# Side-chain edits in a nanobody against a SnoaL-like protein

The target is a SnoaL-like domain-containing protein from Streptosporangiales, possibly represented here by a single domain.

Target sequence: MKEHMMSREVAKEPRDLSRLFFERVNAGDVGGVVELFEPDAVSRFPDGTLAVGHDQLRAAFEELVASGVEFSAVDDRPSLVNGDLAMTSRHLPIGDVPVEVARRQADGSWRWVLDWANVLTS

Starting nanobody sequence: QVQLQESGGGLVQPGGSLRLSCAASGSFVSSMVVGWYRQAPGKQREQVATISSGGGTIYADSVKGRFTISRDNAKNTVYLQMNSLKPEDTAVYYCNAVLYLLSIVSPSSWGQGTQVTVSS

Here is the predicted structure of the unmutated complex.
Amino acid sequence: MKEHMMSREVAKEPRDLSRLFFERVNAGDVGGVVELFEPDAVSRFPDGTLAVGHDQLRAAFEELVASGVEFSAVDDRPSLVNGDLAMTSRHLPIGDVPVEVARRQADGSWRWVLDWANVLTS
Amino acid sequence: QVQLQESGGGLVQPGGSLRLSCAASGSFVSSMVVGWYRQAPGKQREQVATISSGGGTIYADSVKGRFTISRDNAKNTVYLQMNSLKPEDTAVYYCNAVLYLLSIVSPSSWGQGTQVTVSS
Repeated sequence: MKEHMMSREVAKEPRDLSRLFFERVNAGDVGGVVELFEPDAVSRFPDGTLAVGHDQLRAAFEELVASGVEFSAVDDRPSLVNGDLAMTSRHLPIGDVPVEVARRQADGSWRWVLDWANVLTS
Repeated sequence: QVQLQESGGGLVQPGGSLRLSCAASGSFVSSMVVGWYRQAPGKQREQVATISSGGGTIYADSVKGRFTISRDNAKNTVYLQMNSLKPEDTAVYYCNAVLYLLSIVSPSSWGQGTQVTVSS
């Protein structure tokens, strides 16, 4: 069966990544979630486990979607941008400090390359 | 959706101890922030203790040194060990879970509560 390939919005600015992640996770669109990351991106989840590259990220986000967790808010913060790199951080109520790094792609869109759920603890 | 079930409440004399359990069902629970809250009659619900997925903890001043929050990710369970209980600890205790992930946050998931009564 020929499936019409969904045309997905790309992140035109670093802050679009947060909104697109929110929308795609809630829609159960794991493929679209994974596309927000570079193929070799590294994510350290809040429990300390690592996902390295698209295959591991896909497995983690399949588990997230299957859990049925539904997100209700986006905590969108301005990025610190230098050239093709953007870094975003926030301070969570429990005291954790997540950091994300995004990179500008050849087509001008942005993707995450590093995600560290809490840089204050390993 | 994450489902939470509290247990371990009851009637205890001042100075006694209880251990509350919050059993969570669902995936990704090990990455969630889990907390205990309590609500006494006529009072607003207040934070008692919270534990991050990495084990960091925050306690209300009124329970610090007496209560200990811990988690067992293999069992998807968070515990509240309550020692040196006082009449002012009397309340319904609620378990709460929230997931913070890449700039997005889940709504709070709440258990139904377990009654703790401290009286002679």

The target site includes nonpolar residues (F21, F22, F45, F71), a helix bearing E63 and L64, the stretch from E70 to D75, and loops around D47 and I94. In the starting binder, CDR1 meets that helix and the D47 loop, CDR2 touches both loops, and CDR3 lies across the nonpolar residues. Numbering is sequential along each chain and follows no antibody scheme.

All structures and binding effects described here are computed rather than measured. Each mutant is made from, and compared with, the best design so far.

## 1. S106K

With S106K in place, the binder is predicted to underperform the starting design by a wide margin. In CDR3, S106 rests against target F71, whereas lysine contacts target E70 and forms a backbone hydrogen bond with it. Binder L101 and P107 also lose F71, and binder L102 loses target F37. The long side chain probably disturbs how the loop sits on these aromatic residues, and serine stays.

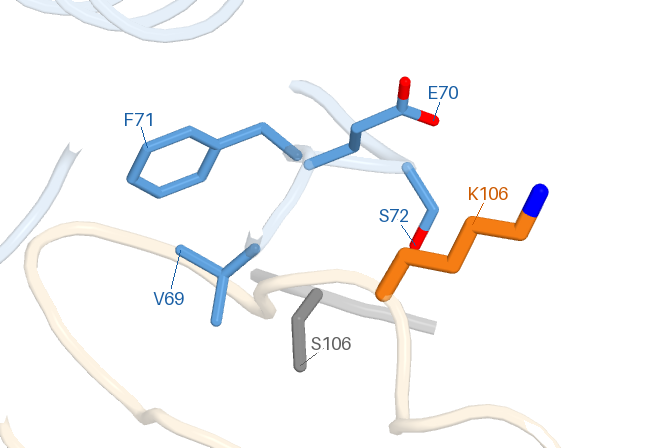
S106K is shown with the old side chain in gray, the new one in orange, and target V69, E70, F71 and S72 in blue. In every panel, a dashed line is a polar contact in that particular model; the discussion ignores those that don't recur across predictions.

## 2. S103G

When introduced into this binder, S103G improves predicted binding. Glycine gives up the hydrogen bond from this CDR3 serine to target S18 but preserves the backbone pairing with target D75. The backbone of neighboring binder L102 now bonds to S18, suggesting that glycine lets the loop settle more comfortably. S103G is carried forward.

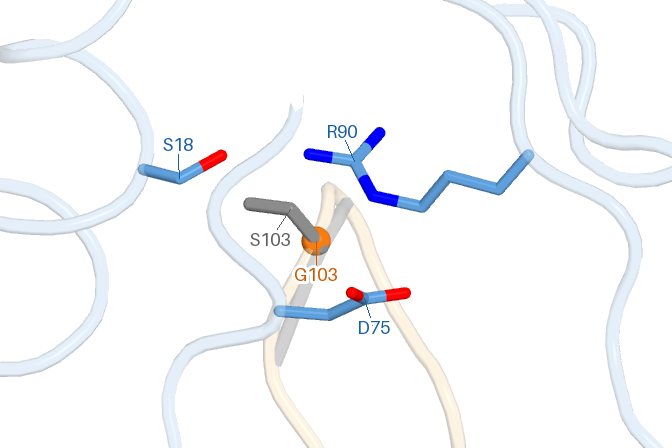
S103G is shown beside target S18, D75 and R90.

## 3. S27Q and F28K

S27Q and F28K, when placed in the best design so far, shift predicted binding very unfavorably. Beforehand, CDR1 residue S27 touches target E63 and S67, and binder F28 lies against target F45, E63 and L64. The mutant cannot be placed reliably on the target, so its contacts are unknown. Exchanging an aromatic ring for a charge beside nonpolar residues is a plausible cause, but the edits are not separated. Neither is kept.

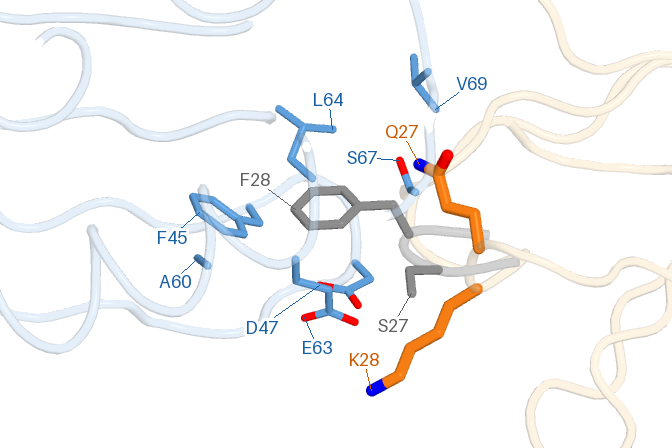
S27Q and F28K are overlaid on the earlier design's pose, near target F45, E63, L64 and S67.

## 4. P107K

The P107K mutant is expected to bind more avidly than the best design so far. Proline at this CDR3 position touches target F71 and S72. Lysine retains S72 and engages target E70 through both a salt bridge and a backbone hydrogen bond, while binder S27 loses target S67. Proline has no backbone NH to donate, so its removal may matter as much as the added charge. P107K is carried forward.

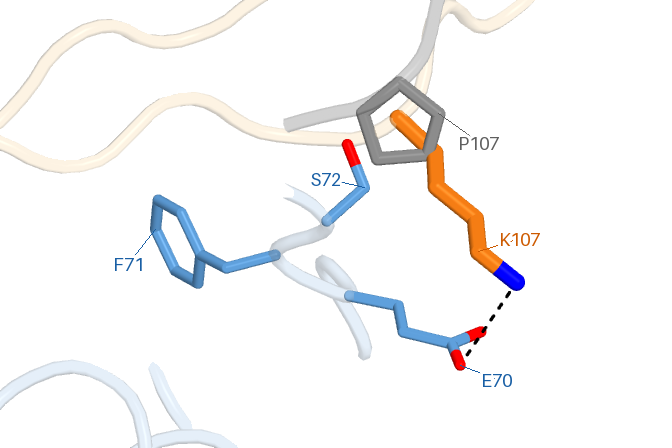
P107K is shown with target E70, F71 and S72.

## 5. G56R

With G56R in place, the binder is predicted to roughly match the best design so far. Glycine at this CDR2 position has no persistent target contact. Arginine reaches target I94 and G95 and forms a salt bridge with D96, and binder S31 gains a hydrogen bond to target D47. The cost of ordering and desolvating arginine may offset these additions. The edit is not adopted from this mutant.

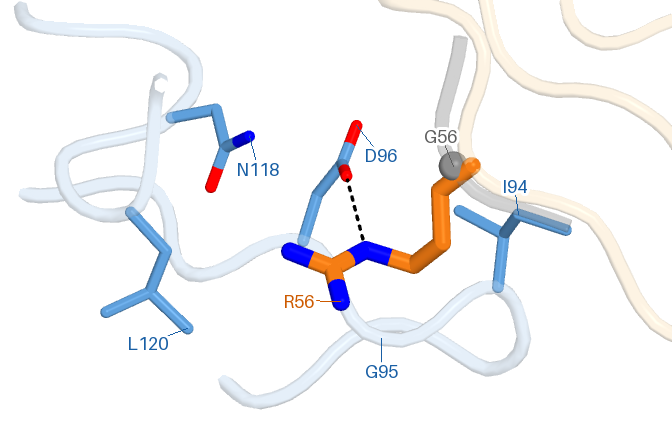
G56R is shown near target I94, G95 and D96.

## 6. S31N

When introduced into CDR1, S31N has essentially no effect on predicted binding. Like serine, asparagine touches target P46 and bonds to the backbone of target D47, and it also leans against D47. Binder L99 gains target V69, while binder S27 loses target E63. The two small polar residues appear to do the same job, and serine stays.

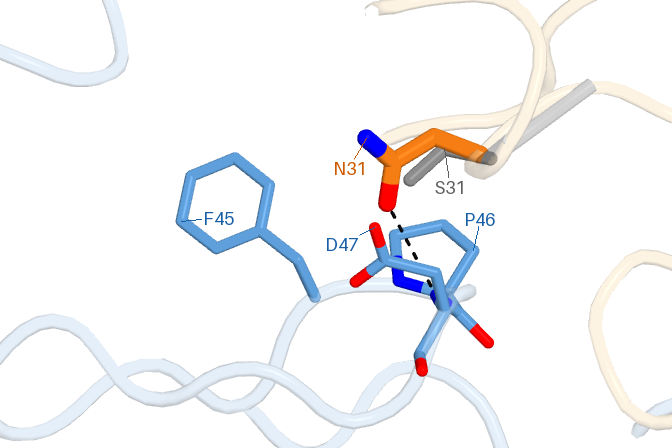
S31N is shown beside target F45, P46 and D47.

## 7. S53A and G56R

S53A and G56R, placed together in CDR2, favorably shift predicted binding. Alanine loses the serine's hydrogen bond to the backbone of target P46 but still sits against P46 and D47. Arginine again meets target I94 and G95 and pairs with D96.

Because G56R alone is neutral in the same background, the gain appears to require S53A, either by itself or in combination. The serine's hydrogen bond may not repay the cost of burying its hydroxyl. Both edits are carried forward.

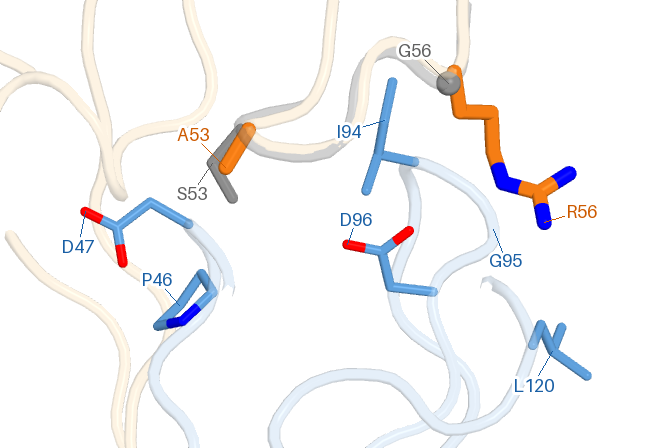
S53A and G56R are shown with target P46, D47, I94, G95 and D96.

## 8. S31K and G103S

The mutant carrying S31K and G103S is expected to bind less avidly than the best design so far. Binder K31 forms a salt bridge with target D47 but loses the serine's hydrogen bonds to it, and trades target P46 for F45. Binder S27, F28 and S30 lose contacts as well.

In CDR3, the restored S103 keeps the backbone bond to target D75 and bonds to target E100, while binder L99 and L101 gain nonpolar contacts. Disturbance of CDR1 and loss of the favorable glycine could both contribute. Neither edit is kept.

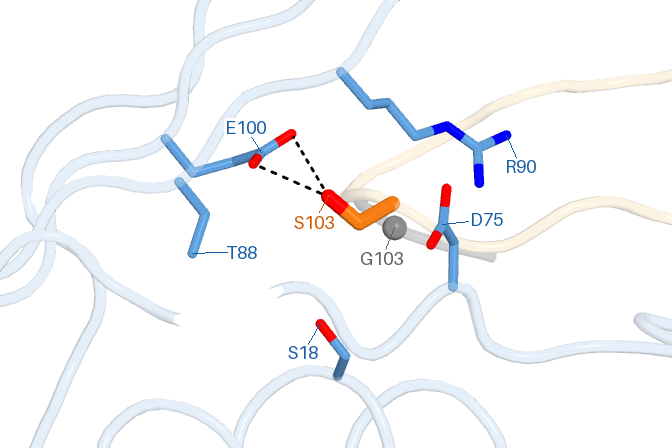
G103S is shown among target S18, D75, R90 and E100.

## 9. K107Y

With K107Y in place, the binder is predicted to perform about as well as the best design so far. Tyrosine loses the salt bridge to target E70, keeps the backbone bond to it, and adds contact with target F71. Binder V105 gains a further hydrogen bond to target S72. The shared backbone bond may thus matter more than charge, although the new contacts could be compensating. Lysine stays.

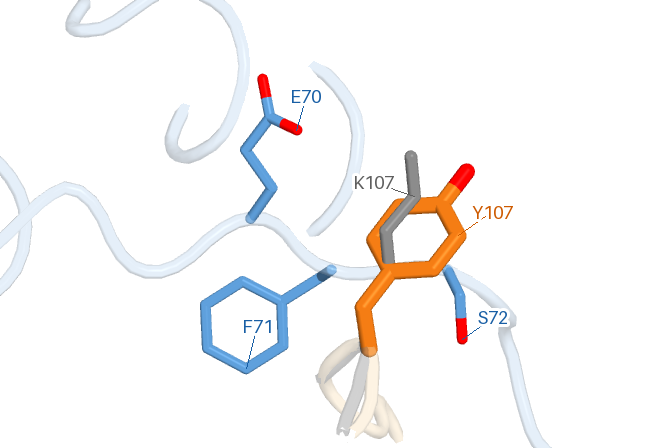
K107Y is shown alongside target E70, F71 and S72.

## 10. L99R and I104Y

When introduced into CDR3, L99R and I104Y severely impair predicted binding. Binder residue 99 leaves target F71 for contact with L64 and a salt bridge with E63. Binder residue 104 loses target F21 and F71 and gains hydrogen bonds to target S18 and the D75 backbone. CDR1 also loses contacts. The new polar interactions apparently cannot replace the nonpolar fit around F71, though this pair does not apportion the loss. Both edits are discarded.

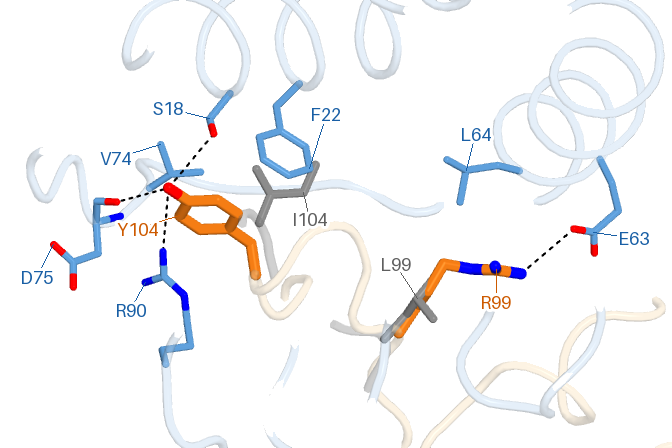
L99R and I104Y are shown with target S18, F22, E63, L64 and D75.

## 11. L101Y and S106A

L101Y and S106A, when placed in CDR3, unfavorably shift predicted binding. Tyrosine keeps the leucine's contacts with target F21, F45 and P46, reaches F61, and hydrogen bonds to D115. Alanine touches target F71 as serine does. However, binder F28 loses target F45 and E63, and binder S27 also loses E63. The larger ring may displace CDR1, but an effect of S106A cannot be excluded. Neither edit is kept.

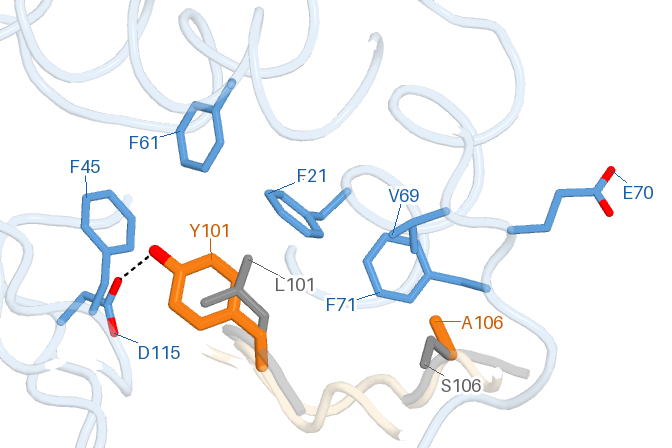
L101Y and S106A are shown among target F21, F45, F61, F71 and D115.

## 12. S52T and K107Q

The mutant carrying S52T and K107Q is expected to bind much as the best design so far does. In CDR2, threonine touches target I94 as serine does, with small rearrangements of other contacts to I94. In CDR3, glutamine keeps the backbone bond to target E70 without the salt bridge. As with K107Y, this suggests that the charge is dispensable. The design is left unchanged.

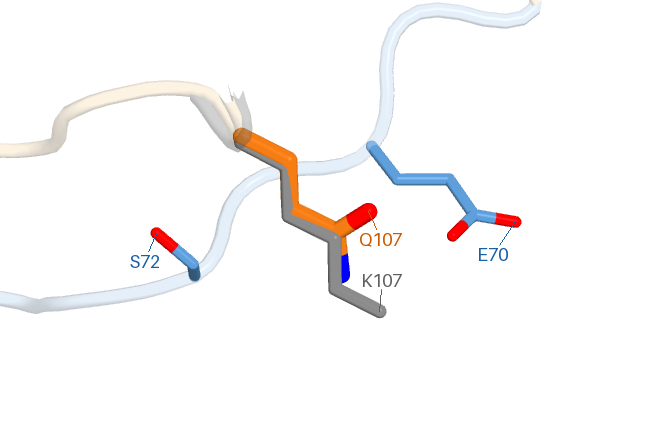
K107Q is shown beside target E70 and S72.

## 13. I58L

With I58L in place, the binder roughly matches the best design so far in predicted binding. Isoleucine at this CDR2 position rests on target I94, which leucine only grazes. The contact may be expendable because binder V33, T50, S52 and R56 also meet I94. Isoleucine stays.

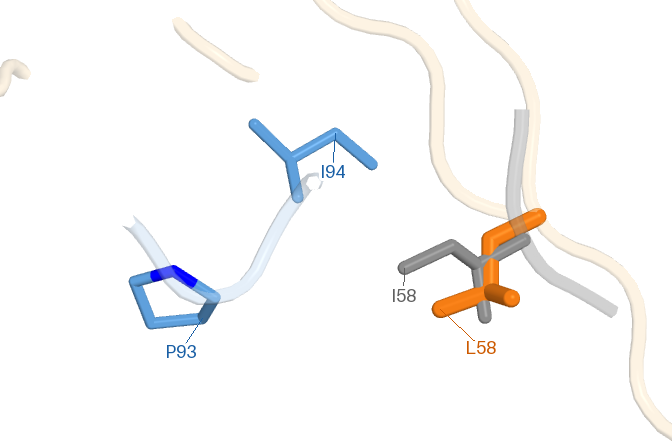
I58L is shown near target P93 and I94.

## 14. L101N

When introduced into this binder, L101N greatly impairs predicted binding. The CDR3 leucine fits against target F21, F45 and P46, whereas asparagine makes only glancing contact with target F21, F45, F61 and D115. A polar amide probably fills this aromatic recess poorly and sheds water without gaining good hydrogen bonds. Leucine stays.

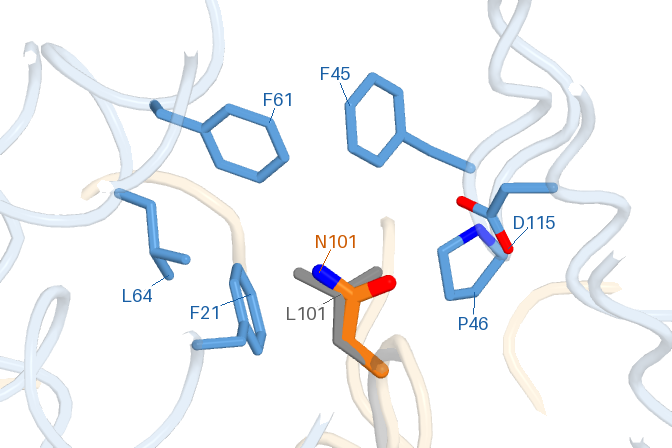
L101N is shown among target F21, F45, P46, F61 and D115.

## 15. S31N

S31N, now placed in a design containing S53A and G56R, leaves predicted binding about where it was. Asparagine reproduces the serine's contacts with target P46 and D47, including the hydrogen bonds to D47, while binder S27 again loses target E63. The two residues appear interchangeable in both backgrounds, and serine is retained.

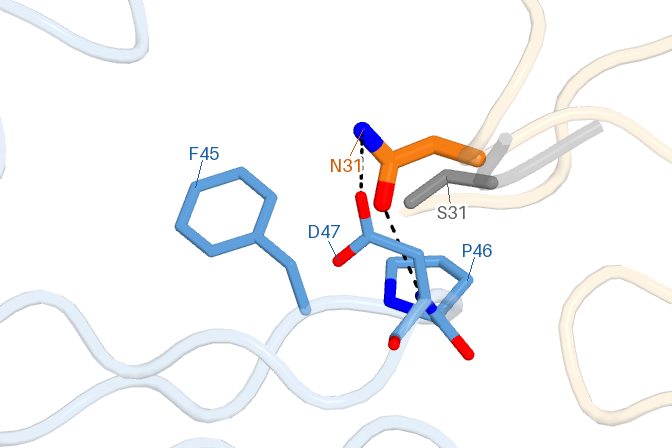
S31N is shown with target F45, P46 and D47.

## 16. I104Y

The I104Y mutant is expected to bind less avidly than the best design so far. Tyrosine keeps target S18, F22 and F71 but exchanges F21 and V74 for R19 and A73. Neighboring binder V105 loses its backbone bond to target A73, suggesting that the bulky ring pushes CDR3 out of alignment. The penalty is smaller than for L99R and I104Y together, which implies that L99R adds harm in that pair. Isoleucine stays.

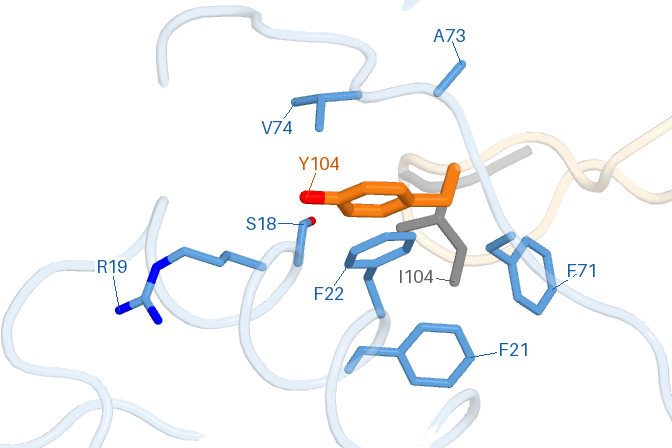
I104Y is shown among target S18, R19, F21, F22, F71, A73 and V74.

## 17. S27K and A53T

With S27K and A53T in place, the binder is predicted to underperform the best design so far. In CDR1, serine contacts target E63, while lysine only brushes E63 and S67 and forms no salt bridge. In CDR2, threonine bonds to the backbone of target P46 but loses the alanine's contact with D47. Binder R56 also loses its salt bridge to target D96. The result fits a preference for alanine over a hydroxyl at position 53, but either edit could be responsible. Neither is kept.

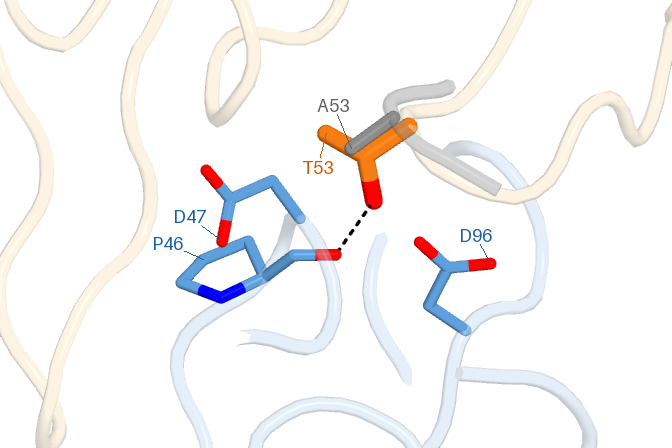
A53T is shown with target P46, D47 and D96.

## The final design and what the target favors

The best design overall is mutant 7, which carries S53A, G56R, S103G and P107K. It is predicted to bind far better than the starting nanobody, and its interface is modelled with confidence.

Final sequence: QVQLQESGGGLVQPGGSLRLSCAASGSFVSSMVVGWYRQAPGKQREQVATISAGGRTIYADSVKGRFTISRDNAKNTVYLQMNSLKPEDTAVYYCNAVLYLLGIVSKSSWGQGTQVTVSS

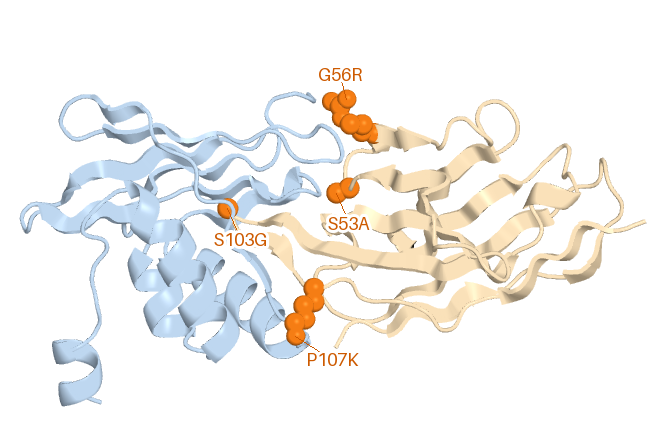
The final complex is shown with the target in pale blue, the binder in pale orange, and the side chains that differ from the start as orange spheres.

The predictions favor a CDR3 that presents aliphatic side chains to the target's aromatic residues: binder L101 against target F21 and F45, binder I104 against target F21, F22 and F71, and probably binder L99 against F71. The same loop pairs its backbone with target E70, S72, A73 and D75. Glycine is preferred to serine at binder position 103. At 107, lysine improves on proline, and tyrosine or glutamine appears to serve equally well, probably because each supplies a backbone NH.

Around target P46 and D47, the predictions favor a small hydrogen-bonding residue at binder position 31 and alanine at 53, the latter tested only alongside R56. Binder F28 is best kept against target F45 and L64, although it is never edited alone. Conservative edits at binder positions 52 and 58, beside target I94, are tolerated.

The clearest edits to avoid in the binder are asparagine at 101, tyrosine at 104 and lysine at 106. Paired edits also argue, less directly, against tyrosine at 101 and positive charges at 27, 28, 31 and 99. An added salt bridge or hydrogen bond does not reliably improve predicted binding, particularly when it comes at the expense of the nonpolar fit.